User: What makes a minibinder better against a DUF2493 domain-containing protein from Bacteroidota? The target sequence, possibly one domain of the protein, is: MINKVIIAGGRDFNDYELLNKEASLFLSEIENGDAVQIVSGGAKGVDSMGERFAEENSLDVIVFPADWTKYGRAAGPKRNAQMAEYATHLLSFWDGKSRGTKSMISLAKKNKIEVKIVAI
The 66-residue starting design is: SEEERIKRDNRNAFAAAIRRFKAEGGKDEEKFFADLAAAPEEYKRRKRELAEATGRSPEALRRKNQ

Co-folded model of the target and the binder:
């Protein structure tokens, strides 16, 4: 099976070293050397650094873009729901305050996928 | 292709670092991160060498990362 791992968090997060460390540890916990695909929402911050992590380690990546033109303020939540239905795991970087990140976590739990939260 | 082989070797190095970490008990994070750090540098080096060997500039190879 392929491990489809969402890496999600705030747009303001810029600590790539922490993300690289935590993503590597998370992958070591959930795979037996099987295929890994990084799932990204395409936003700045954690999403972009998750894509960088995939590129640096030659991992596959899939991006779920938000359609702001079509859905306006609902674009982000709709994109997050699509990711939660698609993926098998969520690694989230959350400051305990971001509403967007909280919503992503809630959607993942609703879809019963494996969730790890890194407190930042 | 050579490029595909370089990418595959890099992915395999990542998987191997994880396998070694788990085989050693999943405890020596310092060694794990050191192992992981070496592969991206080797990957970049091999890509540069390929560009030189084929007459292609690093600029041409990097434009795909826009």
């Amino acid at each position: 099976m392929i491990n489809k791992v969402i890496i999600a968090g705030g747009r303001d997060f810029n600590d790539y070293e922490l993300l690289n460390k935590e993503a590597s540890l998370f992958l070591s916990e959930i795979e037996n050397g099987d295929a890994v695909q990084i799932v990204s929402g395409g936003a700045k911050g954690v999403d972009s650094m998750g894509e960088r992590f995939a590129e640096e380690n030659s991992l596959d990546v899939i991006v779920f873009p938000a359609d702001w033109t079509k859905y306006g303020r609902a674009a982000g939540p709709k994109r997050n729901a699509q990711m939660a239905e698609y993926a098998t795991h969520l690694l989230s970087f959350w400051d305990g305050k971001s509403r967007g990140t909280k919503s992503m976590i809630s959607l993942a739990k609703k879809n019963k996928i494996e969730v790890k939260i890194v407190a930042i | 292709s050579e490029e595909e082989r370089i990418k595959r070797d890099n992915r395999n190095a990542f998987a191997a670092a994880i396998r070694r970490f788990k085989a050693e008990g999943g405890k020596d994070e310092e060694k794990f991160f050191a192992d992981l750090a070496a592969a991206p540098e080797e990957y970049k080096r091999r890509k540069r060498e390929l560009a030189e060997a084929t007459g292609r500039s690093p600029e041409a190879l990097r434009r795909k990362n826009q």
How does it sit?

Model: Nothing here has been measured in a laboratory: the structures and the binding outcomes are all computed. In the model, helices 1 and 2 of the binder cover a patch of target helices and loops. Binder residues F14, I18, F21, F32 and F33 form a greasy strip against the target's L25, L27, F53 and L59, along with K21, S24 and S28. Polar contacts flank it. Binder N10 hydrogen-bonds to target S58 and to the backbone of E56, the backbone of binder K7 hydrogen-bonds to S58, and binder K22 reaches the backbone of E31. Each step below is compared with the reference, meaning the best design so far.

User: Step 1 is N65F, in helix 3. What does it do?

Model: It ranks level with the reference, which stays as it is. Neither N65 nor F65 makes a lasting contact with the target, so a change from polar to aromatic probably has little to act on there.

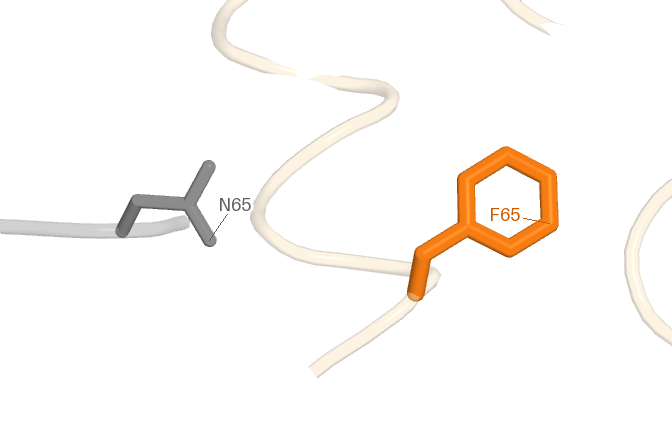
Close-up of N65F, with the old side chain in gray and the new one in orange; target residues are drawn in blue when near, but none is close enough here. Dashes in these pictures mark polar contacts in a single prediction; the text follows the consensus of the predictions, so the two can differ.

User: Step 2 is E29D, in helix 2. The charge stays the same; does the binding?

Model: No, predicted binding is much weaker, and E29 stays. In the reference, E29 lies against the target's L25. With D29 the model finds no placement it can trust, so no new contacts can be read. Aspartate is shorter, which may leave it unable to cover L25.

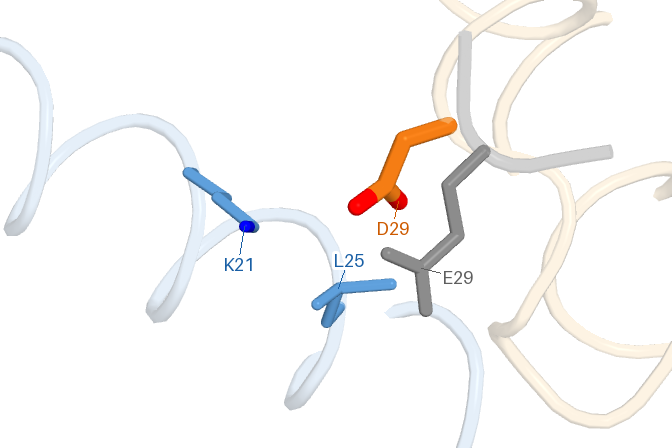
Close-up of E29D, with target residues K21 and L25.

User: Step 3 pairs A17S, in helix 1, with S57G, in a loop. How does the pair fare?

Model: The modelled interface improves, and both mutations enter the reference. The contacts don't say why: neither position touches the target consistently, before or after. Since the two come together, neither can be given the credit.

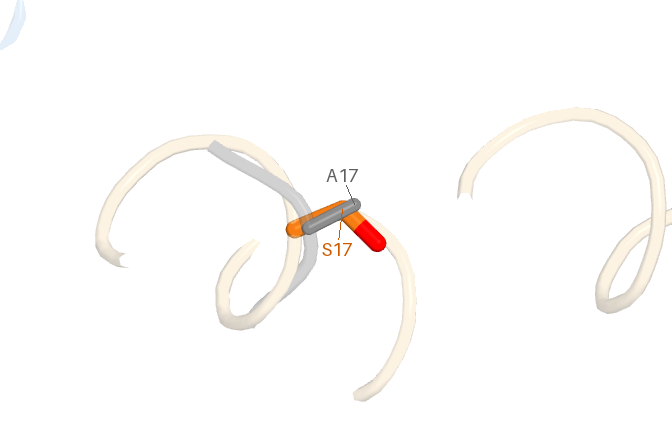
Close-up of A17S; no target residue is close enough to be drawn.

User: Step 4 is F32W, in helix 2. Does a larger aromatic work?

Model: It is predicted to destabilize the complex severely, so F32 is kept. F32 nestles against the target's S24 and L25, and W32 leaves the model without a dependable pose. Tryptophan is still aromatic, so its extra bulk is the likelier problem.

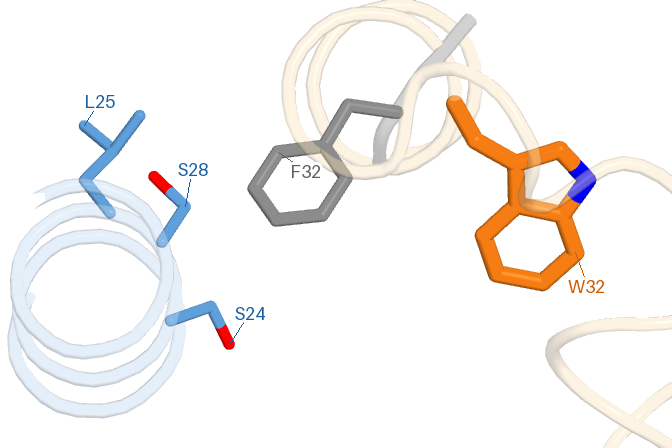
Close-up of F32W, with target residues S24, L25 and S28.

User: Step 5 is K22M, in helix 1. What becomes of the lysine's role?

Model: The variant ranks far lower, and the reference keeps K22. That lysine hydrogen-bonds to the backbone of the target's E31 and also lies against that residue. Methionine has neither the charge nor the hydrogen-bonding group, which plausibly explains why no reliable pose emerges.

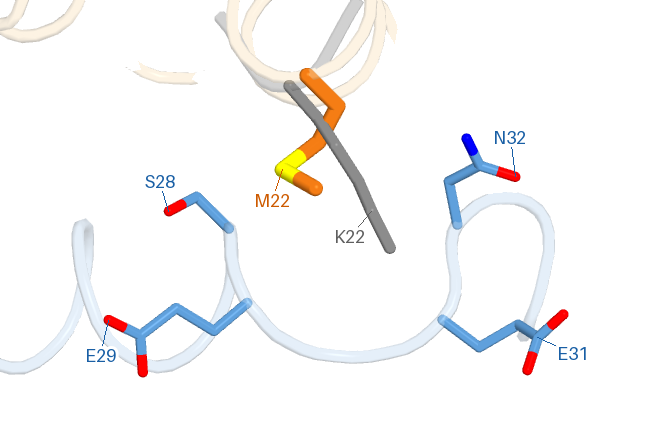
Close-up of K22M, with target residues S28, E29, E31 and N32.

User: Step 6 is P40V, in helix 2. What is the result?

Model: Predicted binding is much weaker, so P40 remains. The proline only grazes the target's E56 and N57, and the V40 variant has no trustworthy pose. Such slight contacts don't account for so large a drop.

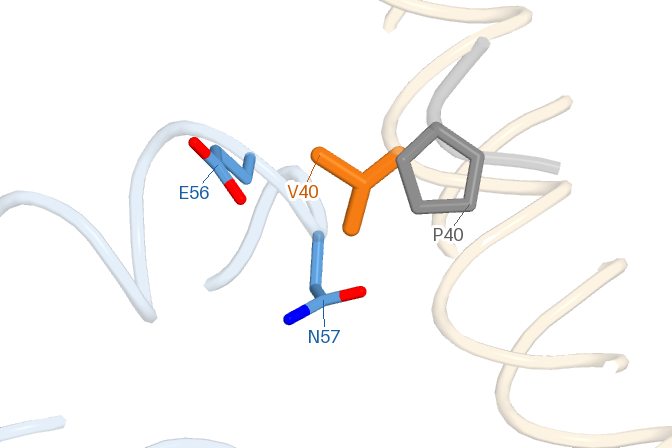
Close-up of P40V, with target residues E56 and N57.

User: Step 7 combines F21M, in helix 1, with F33Q, in helix 2. How does it rank?

Model: Far lower than the reference, which is unchanged. F21 rests on the target's L25 and S28, and F33 on K21 and L25; the double variant has no settled pose. Losing two aromatic rings beside L25 probably hurts, but the pair doesn't show which loss matters more.

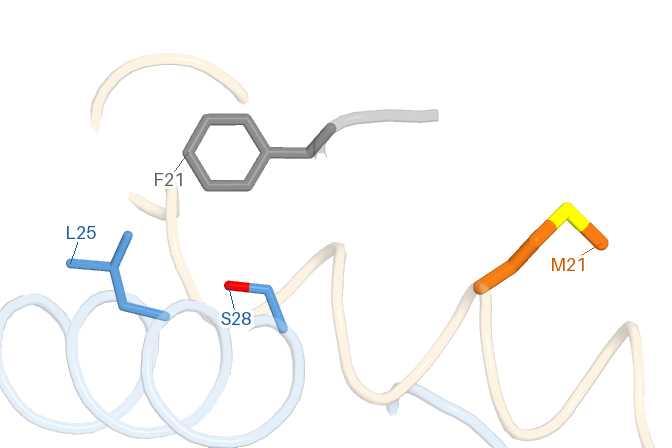
Close-up of F21M, with target residues L25 and S28.

User: Step 8 is I18Y, in helix 1. Is there room for tyrosine?

Model: Apparently not: the modelled interface deteriorates badly, and I18 stays. Isoleucine sits against the target's L27, S28 and E31, whereas Y18 yields no pose worth reading. Tyrosine is larger and carries a polar hydroxyl, either of which could be unwelcome in this spot.

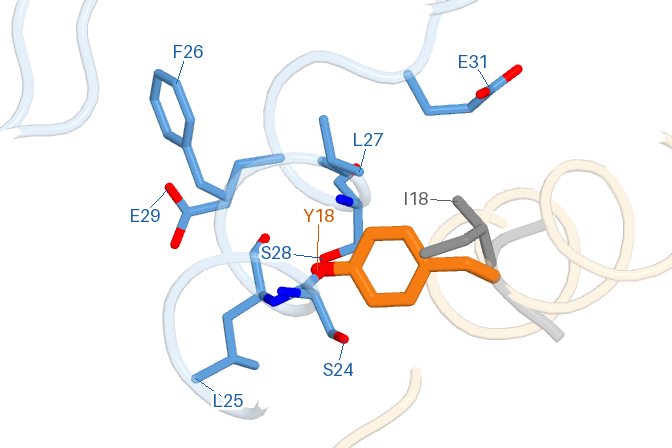
Close-up of I18Y, with target residues S24, L25, F26, L27, S28, E29 and E31.

User: Step 9 is F14H, also in helix 1. Can another ring stand in for phenylalanine?

Model: Histidine is predicted to destabilize the complex strongly, so F14 is retained. F14 fills a largely hydrophobic spot formed by the target's L27, F53, N57 and L59. Histidine is aromatic too, but more polar, a likely reason the model loses confidence in the pose.

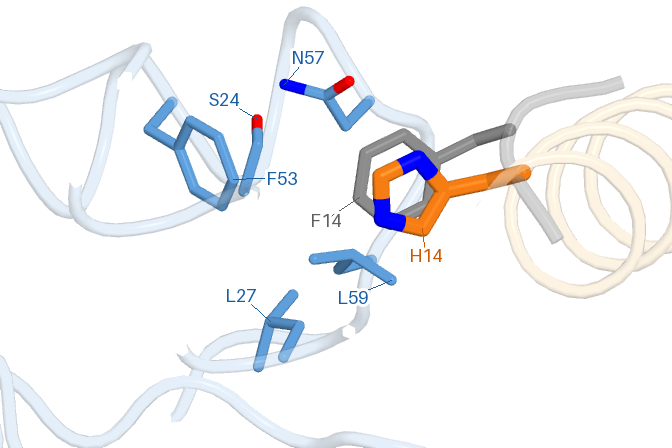
Close-up of F14H, with target residues S24, L27, F53, N57 and L59.

User: Step 10 pairs K7R with R11V, both in helix 1. What follows?

Model: The pair ranks far lower and is not adopted. K7 hydrogen-bonds to the target's S58 through its backbone and lies against it, and R11 covers the same serine. The variant has no confident placement. Losing the long, charged R11 may contribute, but the two effects can't be separated.

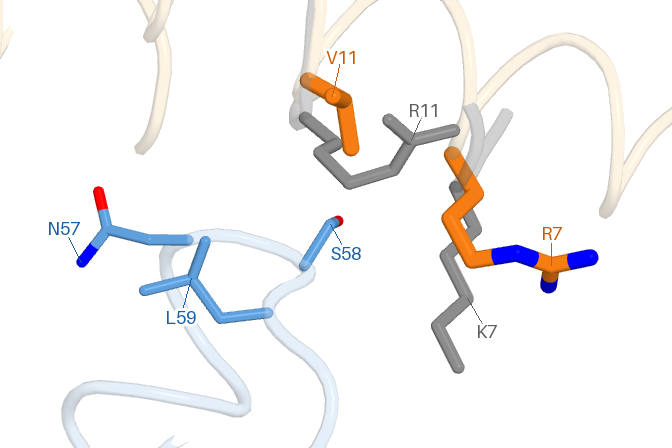
Close-up of K7R and R11V, with target residues N57, S58 and L59.

User: Step 11 is E3A, near the start of helix 1. Does it matter?

Model: Yes, predicted binding is much weaker, and E3 stays. This one is unexplained: E3 has no lasting contact with the target to lose, yet the pose with A3 is no longer dependable.

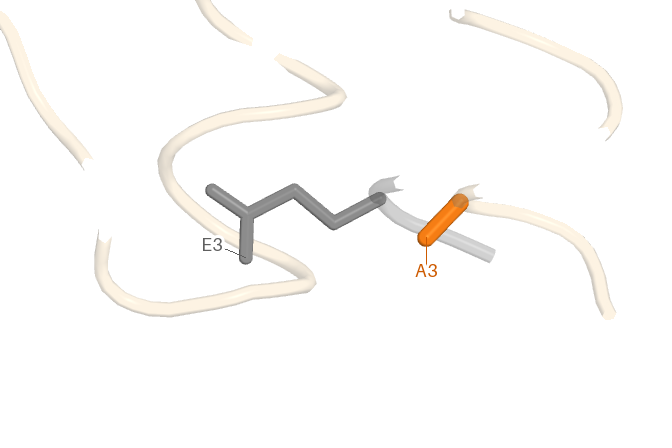
Close-up of E3A; no target residue is close enough to be drawn.

User: Step 12 is L36T, in helix 2. What happens there?

Model: The modelled interface deteriorates sharply, leaving L36 in the reference. Leucine only just reaches the target's S24, and T36 gives no firm pose. Threonine is smaller and more polar, but so faint a contact can't explain the size of the effect.

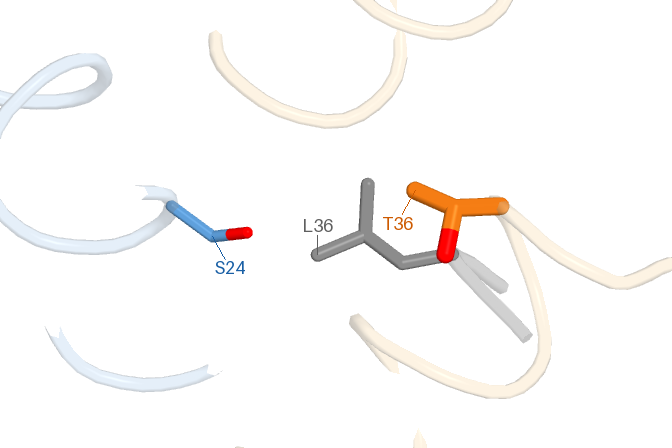
Close-up of L36T, with target residue S24.

User: Step 13 is E29R, back at the position from step 2. What does reversing the charge do?

Model: Predicted binding is stronger, and R29 joins the reference. Like E29, R29 lies against the target's L25; its longer side chain may cover that leucine better, which would also fit the failure of the shorter D29. Nearby, K22 now hydrogen-bonds to the backbone of I30 instead of E31, while K22 and I18 no longer rest on E31.

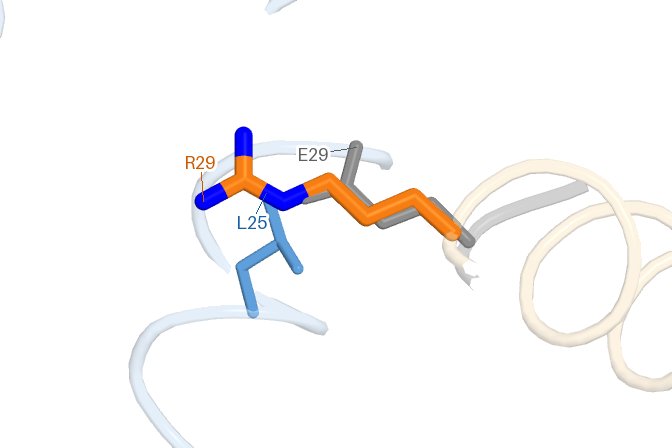
Close-up of E29R, with target residue L25.

User: Step 14 is F33E, in helix 2. Could it pair with the target's K21?

Model: It does, yet it ranks far lower, so F33 stays. E33 forms a salt bridge with K21 but gives up F33's contact with L25. R29 and F32 also come away from L25, and F32 from S28, while K22 gains S28. The new charge pair apparently can't repay the lost hydrophobic cover.

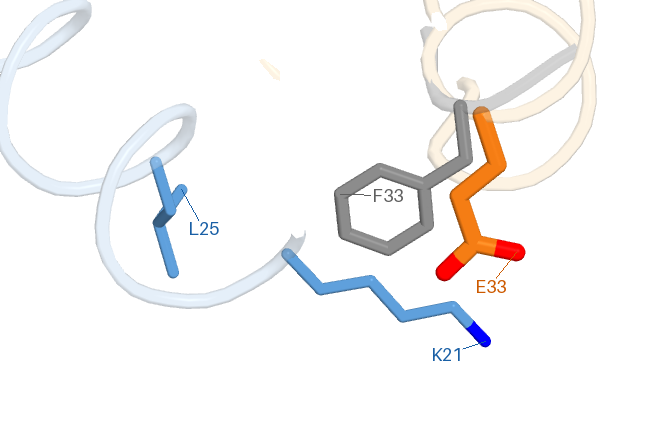
Close-up of F33E, with target residues K21 and L25.

User: Step 15 tries K7Y with R11L, in helix 1. Does this pair suit S58 on the target?

Model: It is predicted to destabilize the complex strongly, and the reference is unchanged. Y7 keeps the backbone hydrogen bond to S58 and adds a side-chain one to that serine's backbone. L11 still lies against S58 but can't replace R11's hydrogen bond to its backbone. That loss may matter, though the pairing leaves it unproven.

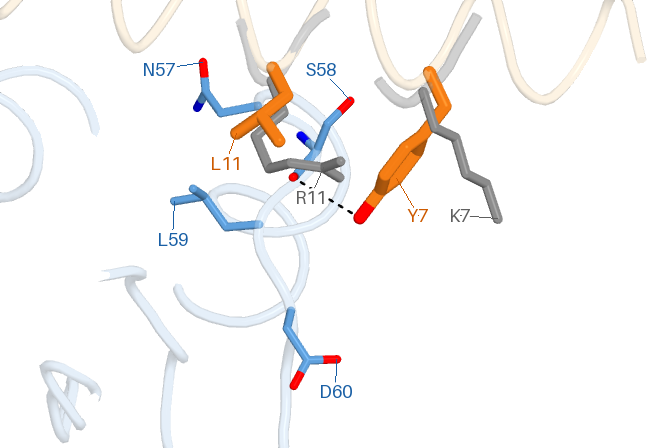
Close-up of K7Y and R11L, with target residues N57, S58, L59 and D60.

User: Step 16 is P40V again, now with R29 in the reference. What is the outcome this time?

Model: Predicted binding is stronger, and V40 is carried forward. V40 rests on the target's E56, and binder Y43 now does so too, although K44 comes near the like-charged R52. Only residue 29 differs from the reference in step 6, so the benefit seems to depend on R29; the contacts don't show how.

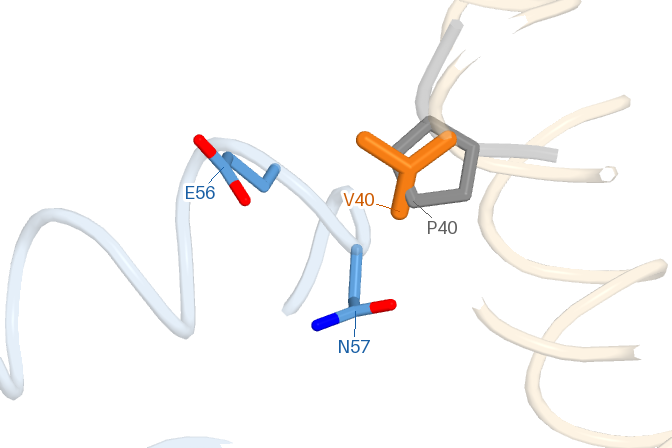
Close-up of P40V, with target residues E56 and N57.

User: Step 17 joins F21Q and K22W, neighbors in helix 1. Where does the binder go?

Model: To a different pose, with much weaker predicted binding, so neither mutation is kept. Q21 touches nothing steadily, losing F21's contacts with L25 and S28. W22 gives up the backbone hydrogen bonds to I30 and E31 and lands on the target's I105, K109 and V115. Swapping greasy for polar and charged for greasy probably undermines the original site, though the shares can't be divided.

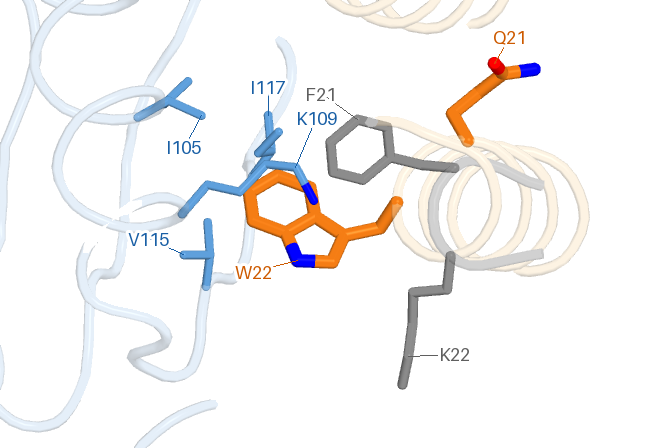
Close-up of F21Q and K22W, with target residues I105, K109, V115 and I117.

User: Step 18 is N10H, in helix 1. Can histidine do asparagine's job?

Model: Locally it can, but the variant ranks far lower, and N10 stays. H10 keeps the hydrogen bonds to S58 and to the backbone of E56, and adds contact with N57. Elsewhere, K7 loses its backbone bond to S58, V40 its contact with E56, and Y43 its hydrogen bond to E55. Histidine's greater bulk may disturb these neighbors.

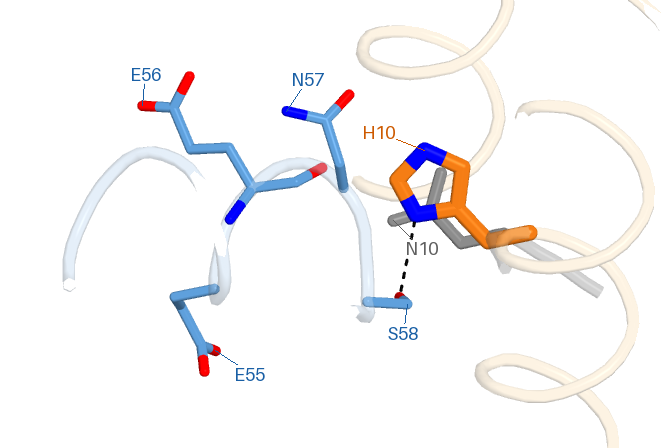
Close-up of N10H, with target residues E55, E56, N57 and S58.

User: Which design is the best overall, and what does this target want from a binder?

Model: The best is the reference after step 16, carrying A17S, S57G, E29R and P40V. It ranks far higher than the start, though real binding remains unknown. Its sequence is: SEEERIKRDNRNAFAASIRRFKAEGGKDREKFFADLAAAVEEYKRRKRELAEATGRGPEALRRKNQ

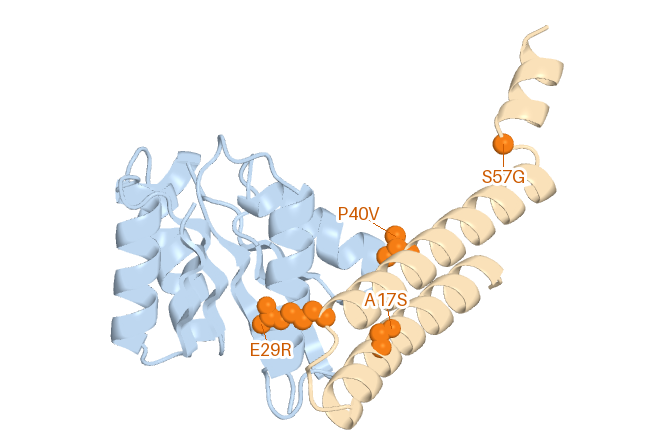
The whole final complex, target in pale blue and binder in pale orange, with the side chains that differ from the start as orange spheres.

User: And the lessons, position by position?

Model: The predictions favor a hydrophobic strip on the binder facing the target's L25, L27, F53 and L59. Positions 14, 32 and 33 want phenylalanine, and 18 wants isoleucine: a more polar ring at 14, a bulkier one at 32, an acid at 33 and tyrosine at 18 all fare badly. F21 looks important too, but it is only ever changed alongside another residue.

Around the strip, the predictions favor polar side chains that reach the target's backbone: N10 at E56, and K22 at I30 and E31. Matching N10's bonds is not enough, as histidine shows, and methionine at 22 fails by itself. K7 and R11 near S58 are best left alone, though they are only tested together.

At position 29, a long side chain over L25 is favored, arginine above glutamate, with aspartate too short. Valine at 40 helps only once R29 is present. The final model also places binder R19, K44 and K47 in salt bridges with the target's D34, E56 and E55, which suggests positive charge suits that edge, though no step tests those residues.

What to avoid is trading hydrophobic cover for a new charge pair, or K22's hydrogen bonds for grease. Caution also applies away from the contacts: E3A and L36T are predicted to be costly, and A17S with S57G helpful, for reasons the interface doesn't reveal.